Researcher: The target is small ribosomal subunit protein uS8 from Caldicellulosiruptor bescii, with this sequence: MYVIDPIADMLTRIRNANNARHEIVDIPASKMKKAIAQILLEEGFIKDYEIIDDGKNGIIRIRLKYGPNKERAITGLKRISKPGRRVYAGKDELPRVLGGLGIAIISTSKGIMTDKKARKEGVGGEVLCYVW

The starting design is a 92-residue minibinder: GLEEVLEELKREYERVMKRMRKEFKKFKKSVIRSVKREGRRKGGISEEELEEFVEYLRAELDIAASEMEGDIDFGYMNLKYLIIKAYEKANQ

This is the structural model for those sequences.
Amino acid sequence: MYVIDPIADMLTRIRNANNARHEIVDIPASKMKKAIAQILLEEGFIKDYEIIDDGKNGIIRIRLKYGPNKERAITGLKRISKPGRRVYAGKDELPRVLGGLGIAIISTSKGIMTDKKARKEGVGGEVLCYVW
Amino acid sequence: GLEEVLEELKREYERVMKRMRKEFKKFKKSVIRSVKREGRRKGGISEEELEEFVEYLRAELDIAASEMEGDIDFGYMNLKYLIIKAYEKANQ
Repeated sequence: MYVIDPIADMLTRIRNANNARHEIVDIPASKMKKAIAQILLEEGFIKDYEIIDDGKNGIIRIRLKYGPNKERAITGLKRISKPGRRVYAGKDELPRVLGGLGIAIISTSKGIMTDKKARKEGVGGEVLCYVW
Repeated sequence: GLEEVLEELKREYERVMKRMRKEFKKFKKSVIRSVKREGRRKGGISEEELEEFVEYLRAELDIAASEMEGDIDFGYMNLKYLIIKAYEKANQ
């Protein structure tokens, strides 16, 4: 199914599943969405993910992460750069989400990465979303 | 003190979020009803085509609601953080 902003769709699916305390959420796959899922895994926001072959572009199946008291590992997500209103940050203007408690996911010339890694690499880029 | 302010902020955030979800649910229902009525009135599309468009519209409306929720949530978290910092500075 077509949507105007596939990344916003991904974040919406994650938010809804997370709020409902579902164990998994399925997301139509793309290269960019796979990179985002990988960052969420590396940063400890999700338990794992896998790619399921559906005979098309595939499905990203994310296993959501909850603490001992069913506290959500992802407390919130926000889409930043959108079709029709892109948001960029230079290397010296990279956002810091909630004083470092969250992350920003940045699309750079060196790949999709967190704000922390982008600072270390000395690159800026398109600010895709915040996660906290 | 600080704990009382944060609790009041949390209550206001929850009230705003609940109100927003309620109003958007009404809005979504109204929009879907209007689109179905107009699509059937024209008679230039099949019921199958109309339903496909309605499902697309539902997805886009859900994304719009989710984006509003994320904006409000982030605003609340930033304000909470700023209040804590202000109290820490005032107690130095």

Where do they meet?

Modeller: The binder's second helix lies across the target's N-terminal loop, a helix bearing Thr12 and Arg15, strands bearing Lys78, Tyr130 and Trp132, and the loop around Leu98. Nothing here has been made or assayed, so every structure and binding effect is a computed prediction.

Researcher: What does p.Glu60Gln do to the starting design?

Modeller: It is predicted to weaken binding greatly. The binder's Glu60 rests against the target's Ile4 and hydrogen-bonds to its backbone. Glutamine, similar in shape but neutral, loses that bond and only grazes the loop, while the binder's Ile63 loses contact with target Val3.

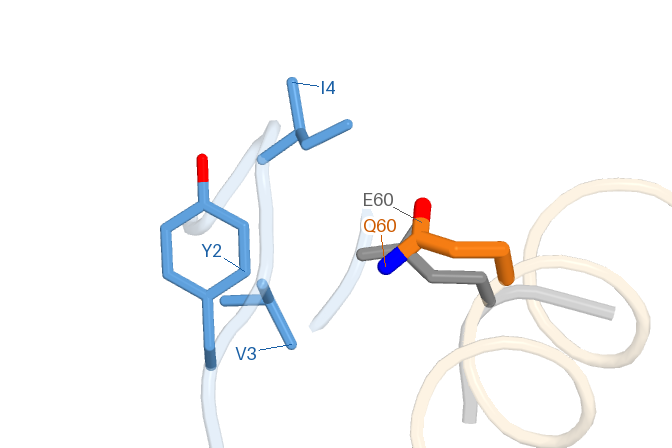
p.Glu60Gln beside target Tyr2, Val3 and Ile4, with the old side chain gray, the new one orange and target residues blue. Throughout, dashed lines are the polar contacts of just the one model drawn; a bond that most other predictions lack is treated as absent in the text.

Researcher: And p.Ile63Ser?

Modeller: A large predicted loss. Ile63 nestles among the target's Val3, Ala8, Asp9 and Thr12. Serine gives no reliable model of the complex, perhaps because it is too small and polar to fill that space.

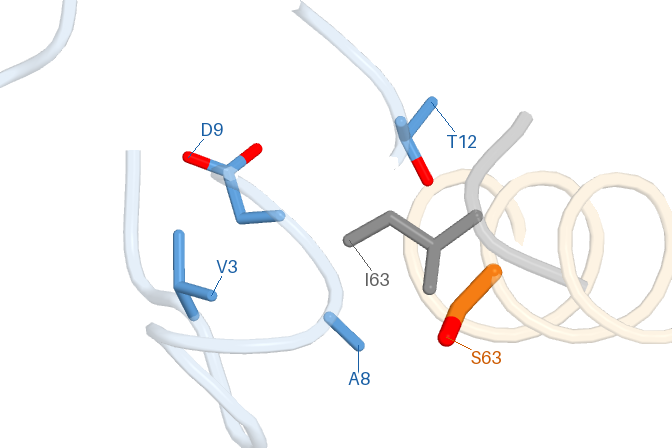
p.Ile63Ser with target Val3, Ala8, Asp9 and Thr12.

Researcher: How does p.Glu60Asp fare?

Modeller: It is predicted to destabilize the complex severely. Aspartate keeps the charge and still touches target Ile4, but the backbone hydrogen bond is gone. Being one carbon shorter, it probably cannot reach.

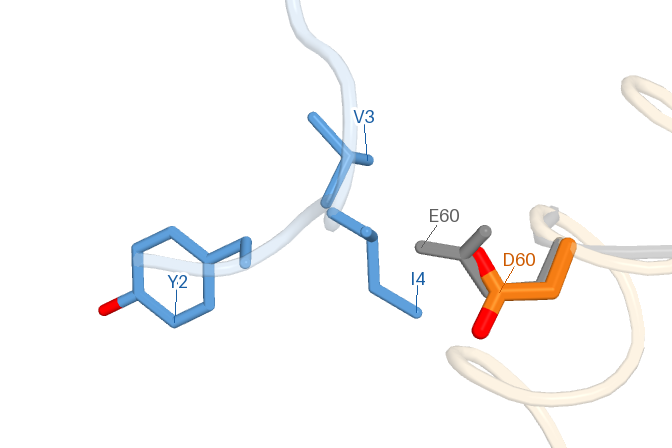
p.Glu60Asp with target Tyr2, Val3 and Ile4.

Researcher: What about p.Ile63Asn?

Modeller: Binding is predicted to weaken sharply, and the binder has no dependable placement. Asparagine is nearer isoleucine's size than serine is, but a polar amide seems a poor replacement for hydrocarbon against target Val3 and Ala8.

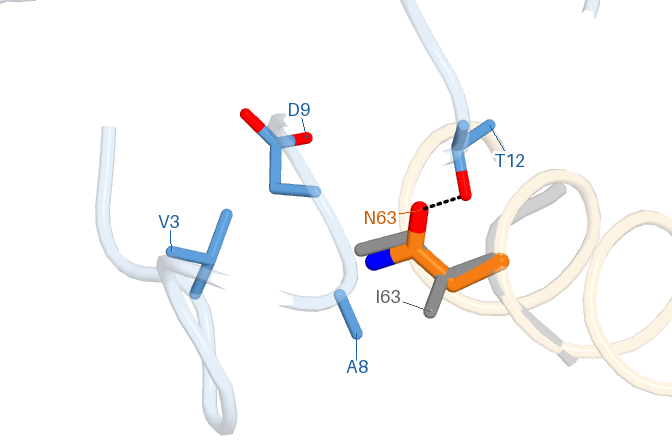
p.Ile63Asn with target Val3, Ala8, Asp9 and Thr12.

Researcher: What happens with p.Asn78Leu?

Modeller: This is a predicted gain, and it becomes the best design so far. Both side chains only brush the target's Leu98, so contacts do not explain it. Leucine may suit that nonpolar neighbor better, and it generally favors a helix more than asparagine does.

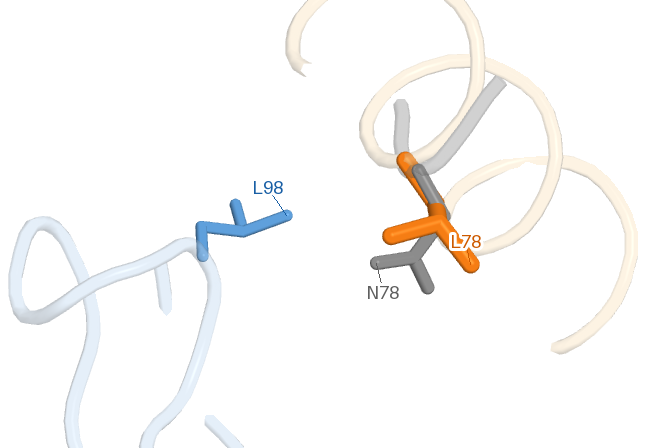
p.Asn78Leu beside target Leu98.

Researcher: With Leu78 in place, what does p.Ser66Tyr do?

Modeller: It brings a heavy predicted loss. The binder's Ser66 hydrogen-bonds to target Thr12 and Arg15, and its backbone also bonds to Arg15. Tyrosine yields no trustworthy complex, suggesting that its ring is too bulky for such close quarters.

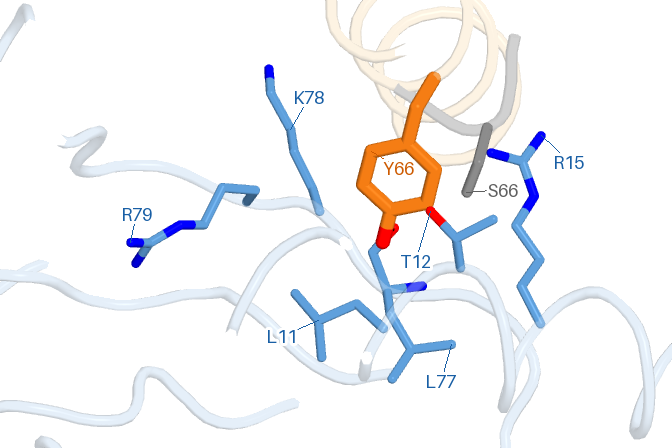
p.Ser66Tyr with target Leu11, Thr12, Arg15, Leu77, Lys78 and Arg79.

Researcher: And p.Phe74Tyr?

Modeller: Predicted binding is essentially unchanged, so Phe74 stays. Either ring lies against the target's Lys78, Tyr130 and Trp132, and tyrosine also touches Leu98. The added hydroxyl appears tolerated but makes no hydrogen bond to the target.

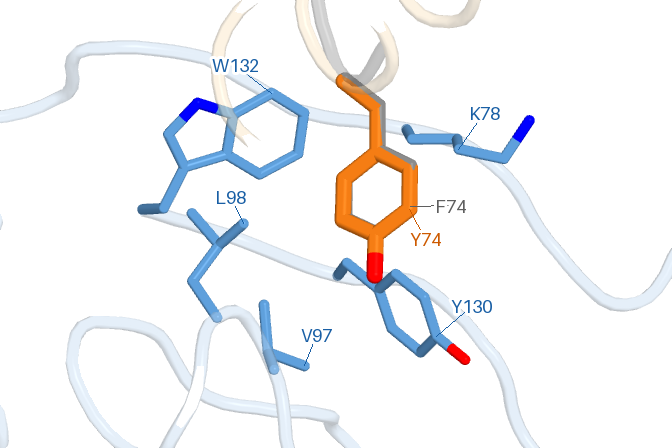
p.Phe74Tyr with target Lys78, Val97, Leu98, Tyr130 and Trp132.

Researcher: How about p.Ile63Tyr?

Modeller: It is predicted to destabilize the complex greatly. Isoleucine's fit against target Val3, Ala8 and Asp9 gives way to an uncertain placement. Together with serine and asparagine, this suggests that the spot needs a compact, nonpolar side chain.

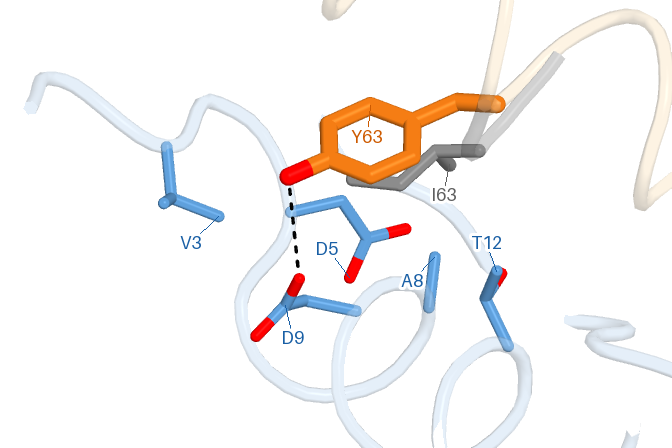
p.Ile63Tyr with target Val3, Asp5, Ala8, Asp9 and Thr12.

Researcher: What comes of p.Asp73Glu?

Modeller: No appreciable change is predicted, and Asp73 remains. Glutamate keeps aspartate's contact with target Trp132, and adds a salt bridge to Arg15 and a hydrogen bond to the backbone of Leu77. The cost of desolvating and immobilizing a longer charged side chain may cancel the benefit.

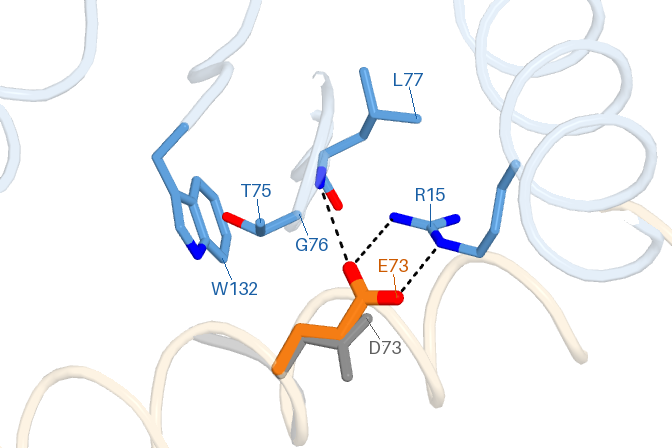
p.Asp73Glu with target Arg15, Thr75, Gly76, Leu77 and Trp132.

Researcher: And p.Glu60Arg?

Modeller: The predicted loss is large. Arginine still leans on target Ile4, but cannot accept a hydrogen bond from its backbone as glutamate can. The binder's residues 60 and 63 both lose contact with target Val3.

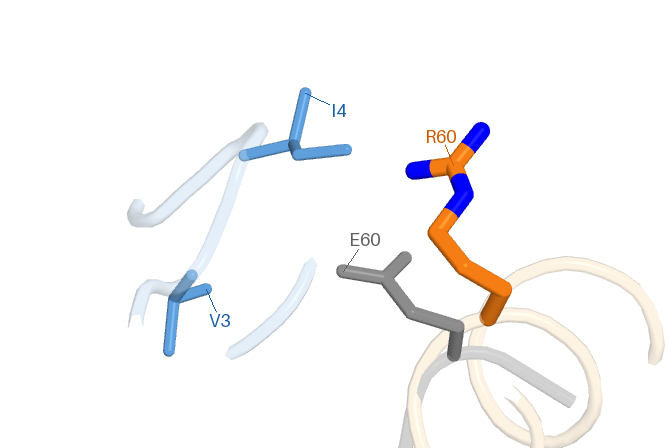
p.Glu60Arg with target Val3 and Ile4.

Researcher: What does p.Met77Phe do?

Modeller: It is predicted to strengthen binding, making this the best design so far. Methionine lies against the target's Leu98 and Trp132; phenylalanine keeps both and reaches Thr75. A broad, rigid ring plausibly covers this patch better, although the binder's Glu69 loses contact with target Arg15.

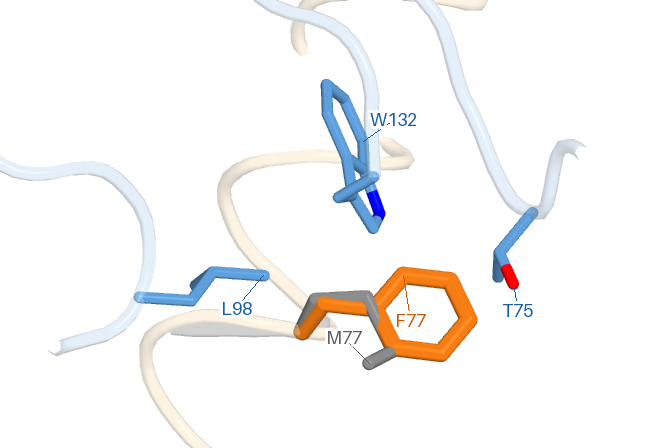
p.Met77Phe with target Thr75, Leu98 and Trp132.

Researcher: From that design, what about p.Phe77Leu?

Modeller: Binding is predicted to weaken considerably, so Phe77 is kept. Leucine touches target Leu98 and Trp132 but, like methionine, misses Thr75. The binder's Phe74 also parts from target Leu98, and its Tyr81 from Gly99, though Glu69 regains Arg15. Being hydrophobic is apparently not enough here.

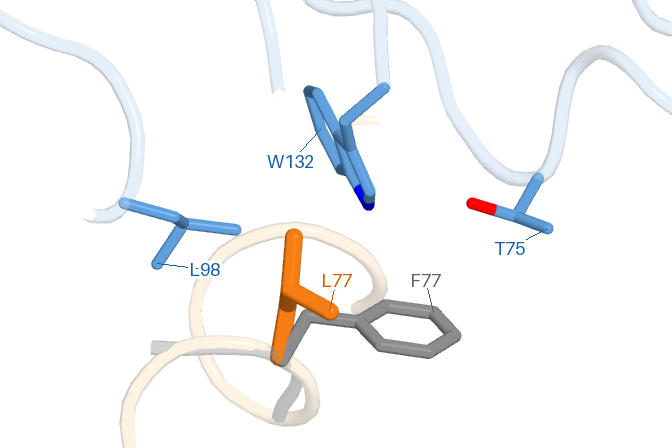
p.Phe77Leu with target Thr75, Leu98 and Trp132.

Researcher: How does p.Gly70His turn out?

Modeller: As a steep predicted loss. The binder's Gly70 makes only faint contact with target Arg15, Leu77, Lys78 and Trp132, yet histidine leaves no credible bound arrangement. Having no side chain may be what lets the helix lie this close.

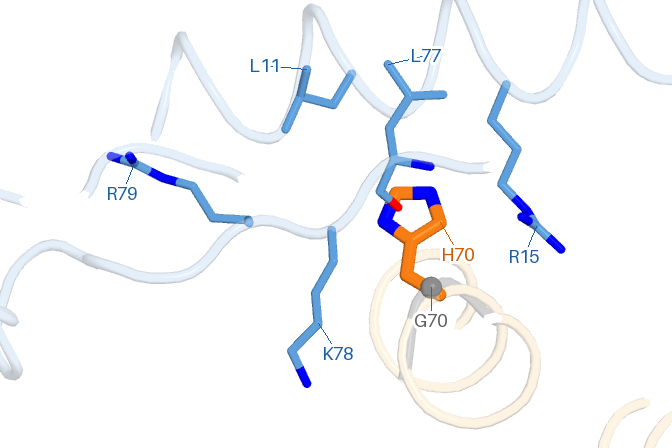
p.Gly70His with target Leu11, Arg15, Leu77, Lys78 and Arg79.

Researcher: And p.Ser66Thr?

Modeller: This substitution is predicted to destabilize the complex substantially. Threonine keeps the hydrogen bond to target Thr12 and touches Arg15, but serine's side-chain and backbone bonds to Arg15 disappear. The binder's Glu69 gains a salt bridge to Arg15 and its Glu67 moves away from target Asp5, without making up the loss. Even an extra methyl seems to disturb the fit.

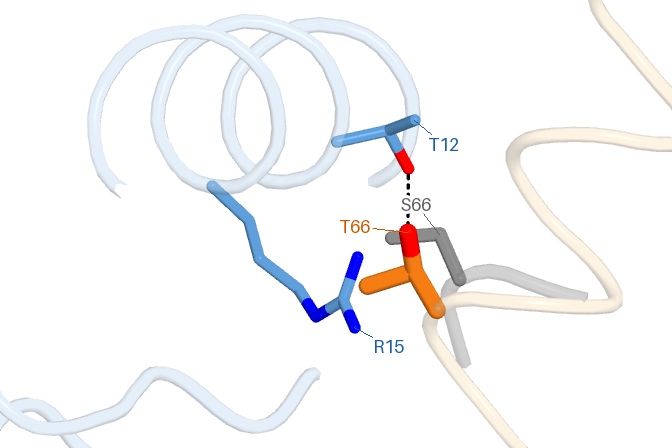
p.Ser66Thr with target Thr12 and Arg15.

Researcher: What about p.Glu60Met?

Modeller: Another large predicted loss, with no reliable docked structure. Glutamate touches target Val3 and Ile4 and bonds to the Ile4 backbone. Methionine offers comparable length but no carboxylate, so packing alone probably cannot secure this loop.

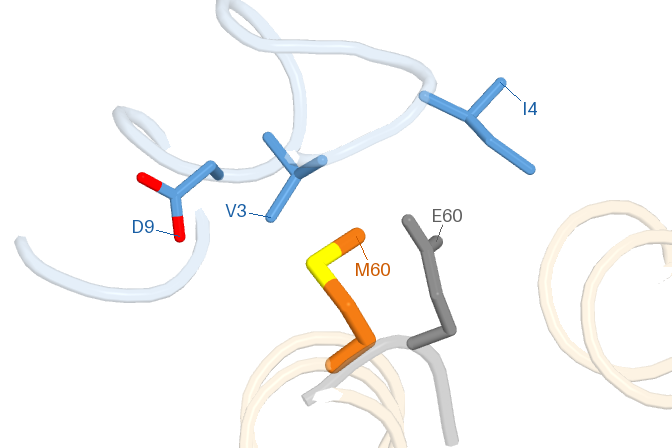
p.Glu60Met, with the variant laid onto the earlier design's pose, beside target Val3, Ile4 and Asp9.

Researcher: What is the effect of p.Glu67Asn?

Modeller: It is predicted to stabilize the complex and gives the best design so far. Glu67 touches the target's Lys82 but sits near Asp5, another negative charge. Neutral asparagine only skims target Ala8, Arg15, Arg79 and Lys82, while the binder's Glu69 settles against Arg15 again. Relief of charge repulsion is a likely reason for the gain.

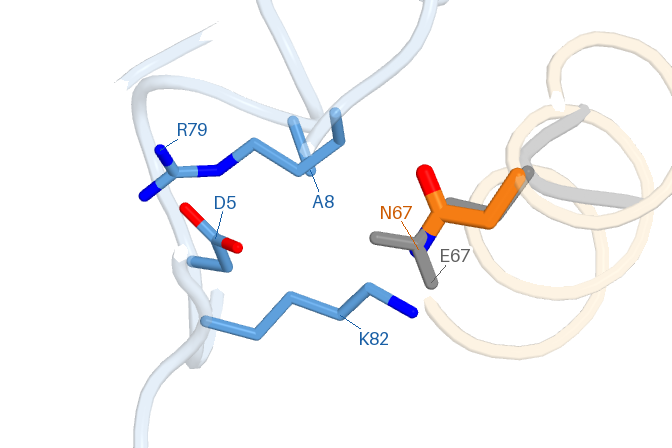
p.Glu67Asn with target Asp5, Ala8, Arg79 and Lys82.

Researcher: With Asn67 carried forward, what does p.Glu69Ile do?

Modeller: It makes little predicted difference, and Glu69 stays. Glutamate rests on target Arg15, whereas isoleucine hardly reaches it, so that contact seems to contribute little.

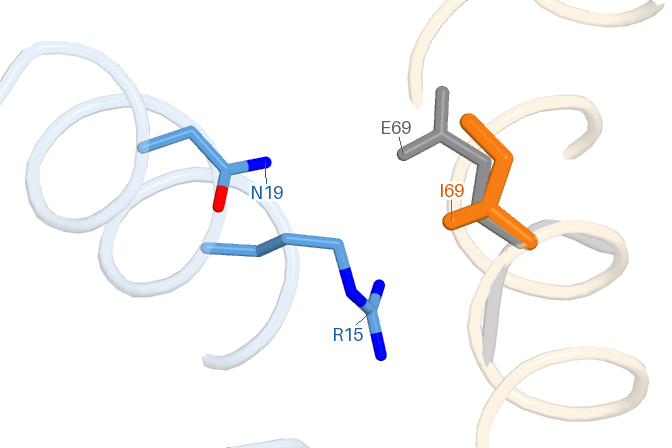
p.Glu69Ile with target Arg15 and Asn19.

Researcher: And p.Asp73Gln?

Modeller: Predicted binding stays about level, so it is not adopted. Glutamine keeps the contact with target Trp132 and hydrogen-bonds to the backbone of Thr75, while the binder's Glu69 gains a bond to target Asn19. As with glutamate at 73, extra polar contacts bring no clear advantage.

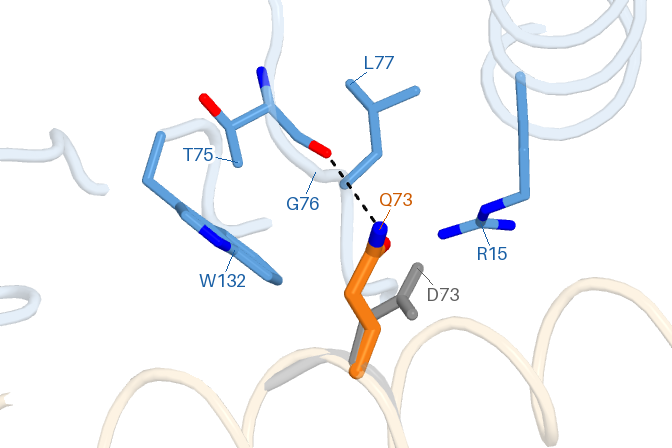
p.Asp73Gln with target Arg15, Thr75, Gly76, Leu77 and Trp132.

Researcher: What happens with p.Glu60Lys?

Modeller: It is predicted to weaken binding drastically. Lysine loses the backbone hydrogen bond and scarcely meets target Ile4, and the binder's Ile63 loses Val3. Every replacement at 60 fits the inference that this site needs a carboxylate with glutamate's reach.

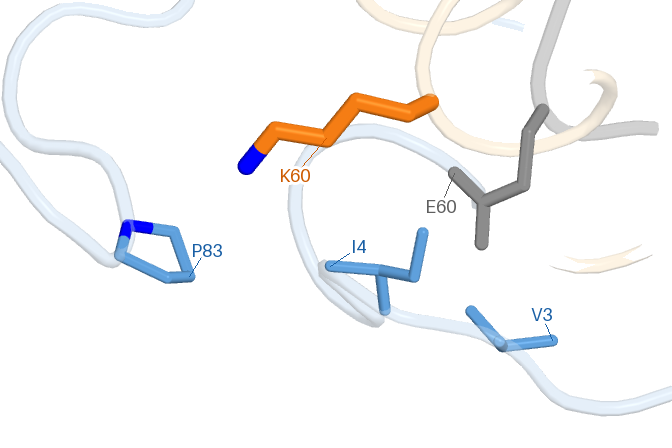
p.Glu60Lys with target Val3, Ile4 and Pro83.

Researcher: Which design is best overall?

Modeller: The one carrying p.Glu67Asn + p.Met77Phe + p.Asn78Leu, a large predicted gain over the start, with a confidently modelled interface. Its sequence is: GLEEVLEELKREYERVMKRMRKEFKKFKKSVIRSVKREGRRKGGISEEELEEFVEYLRAELDIAASNMEGDIDFGYFLLKYLIIKAYEKANQ

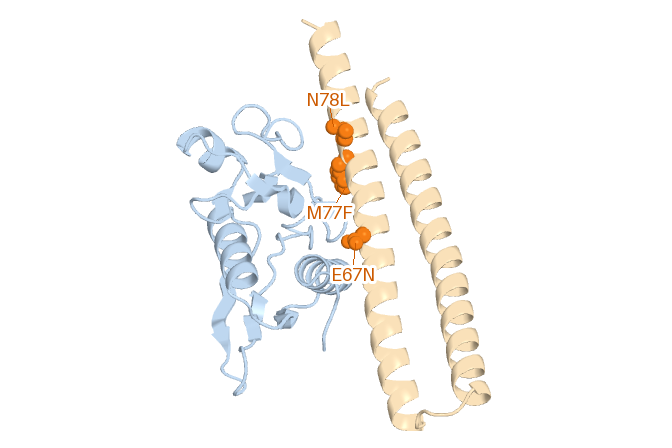
The whole final complex, with the target pale blue, the binder pale orange and side chains that differ from the start shown as orange spheres.

Researcher: So what does this target want from a binder?

Modeller: At one end of the binder's helix, the predictions favor Glu60 bonding to the target's Ile4 backbone, beside a compact, nonpolar Ile63 against Val3 and Ala8. In the middle they favor very small residues: Ser66, bonding to target Thr12 and Arg15, and Gly70. Position 67 does better with neutral asparagine than with glutamate near target Asp5.

At the other end, they favor aromatic rings at 74 and 77 over the target's Leu98 and Trp132, with Leu78 alongside. In the final model, the binder's Tyr56 also touches target Tyr2, its Asp71 pairs with Lys78, and its Tyr81 covers Leu98, Gly99 and Leu101, though no trial varies these. Positions 69 and 73 tolerate the substitutions tried.

The predictions argue against changing the length or charge at 60, putting polar or bulky side chains at 63, enlarging 66 or 70, and giving up the ring at 77.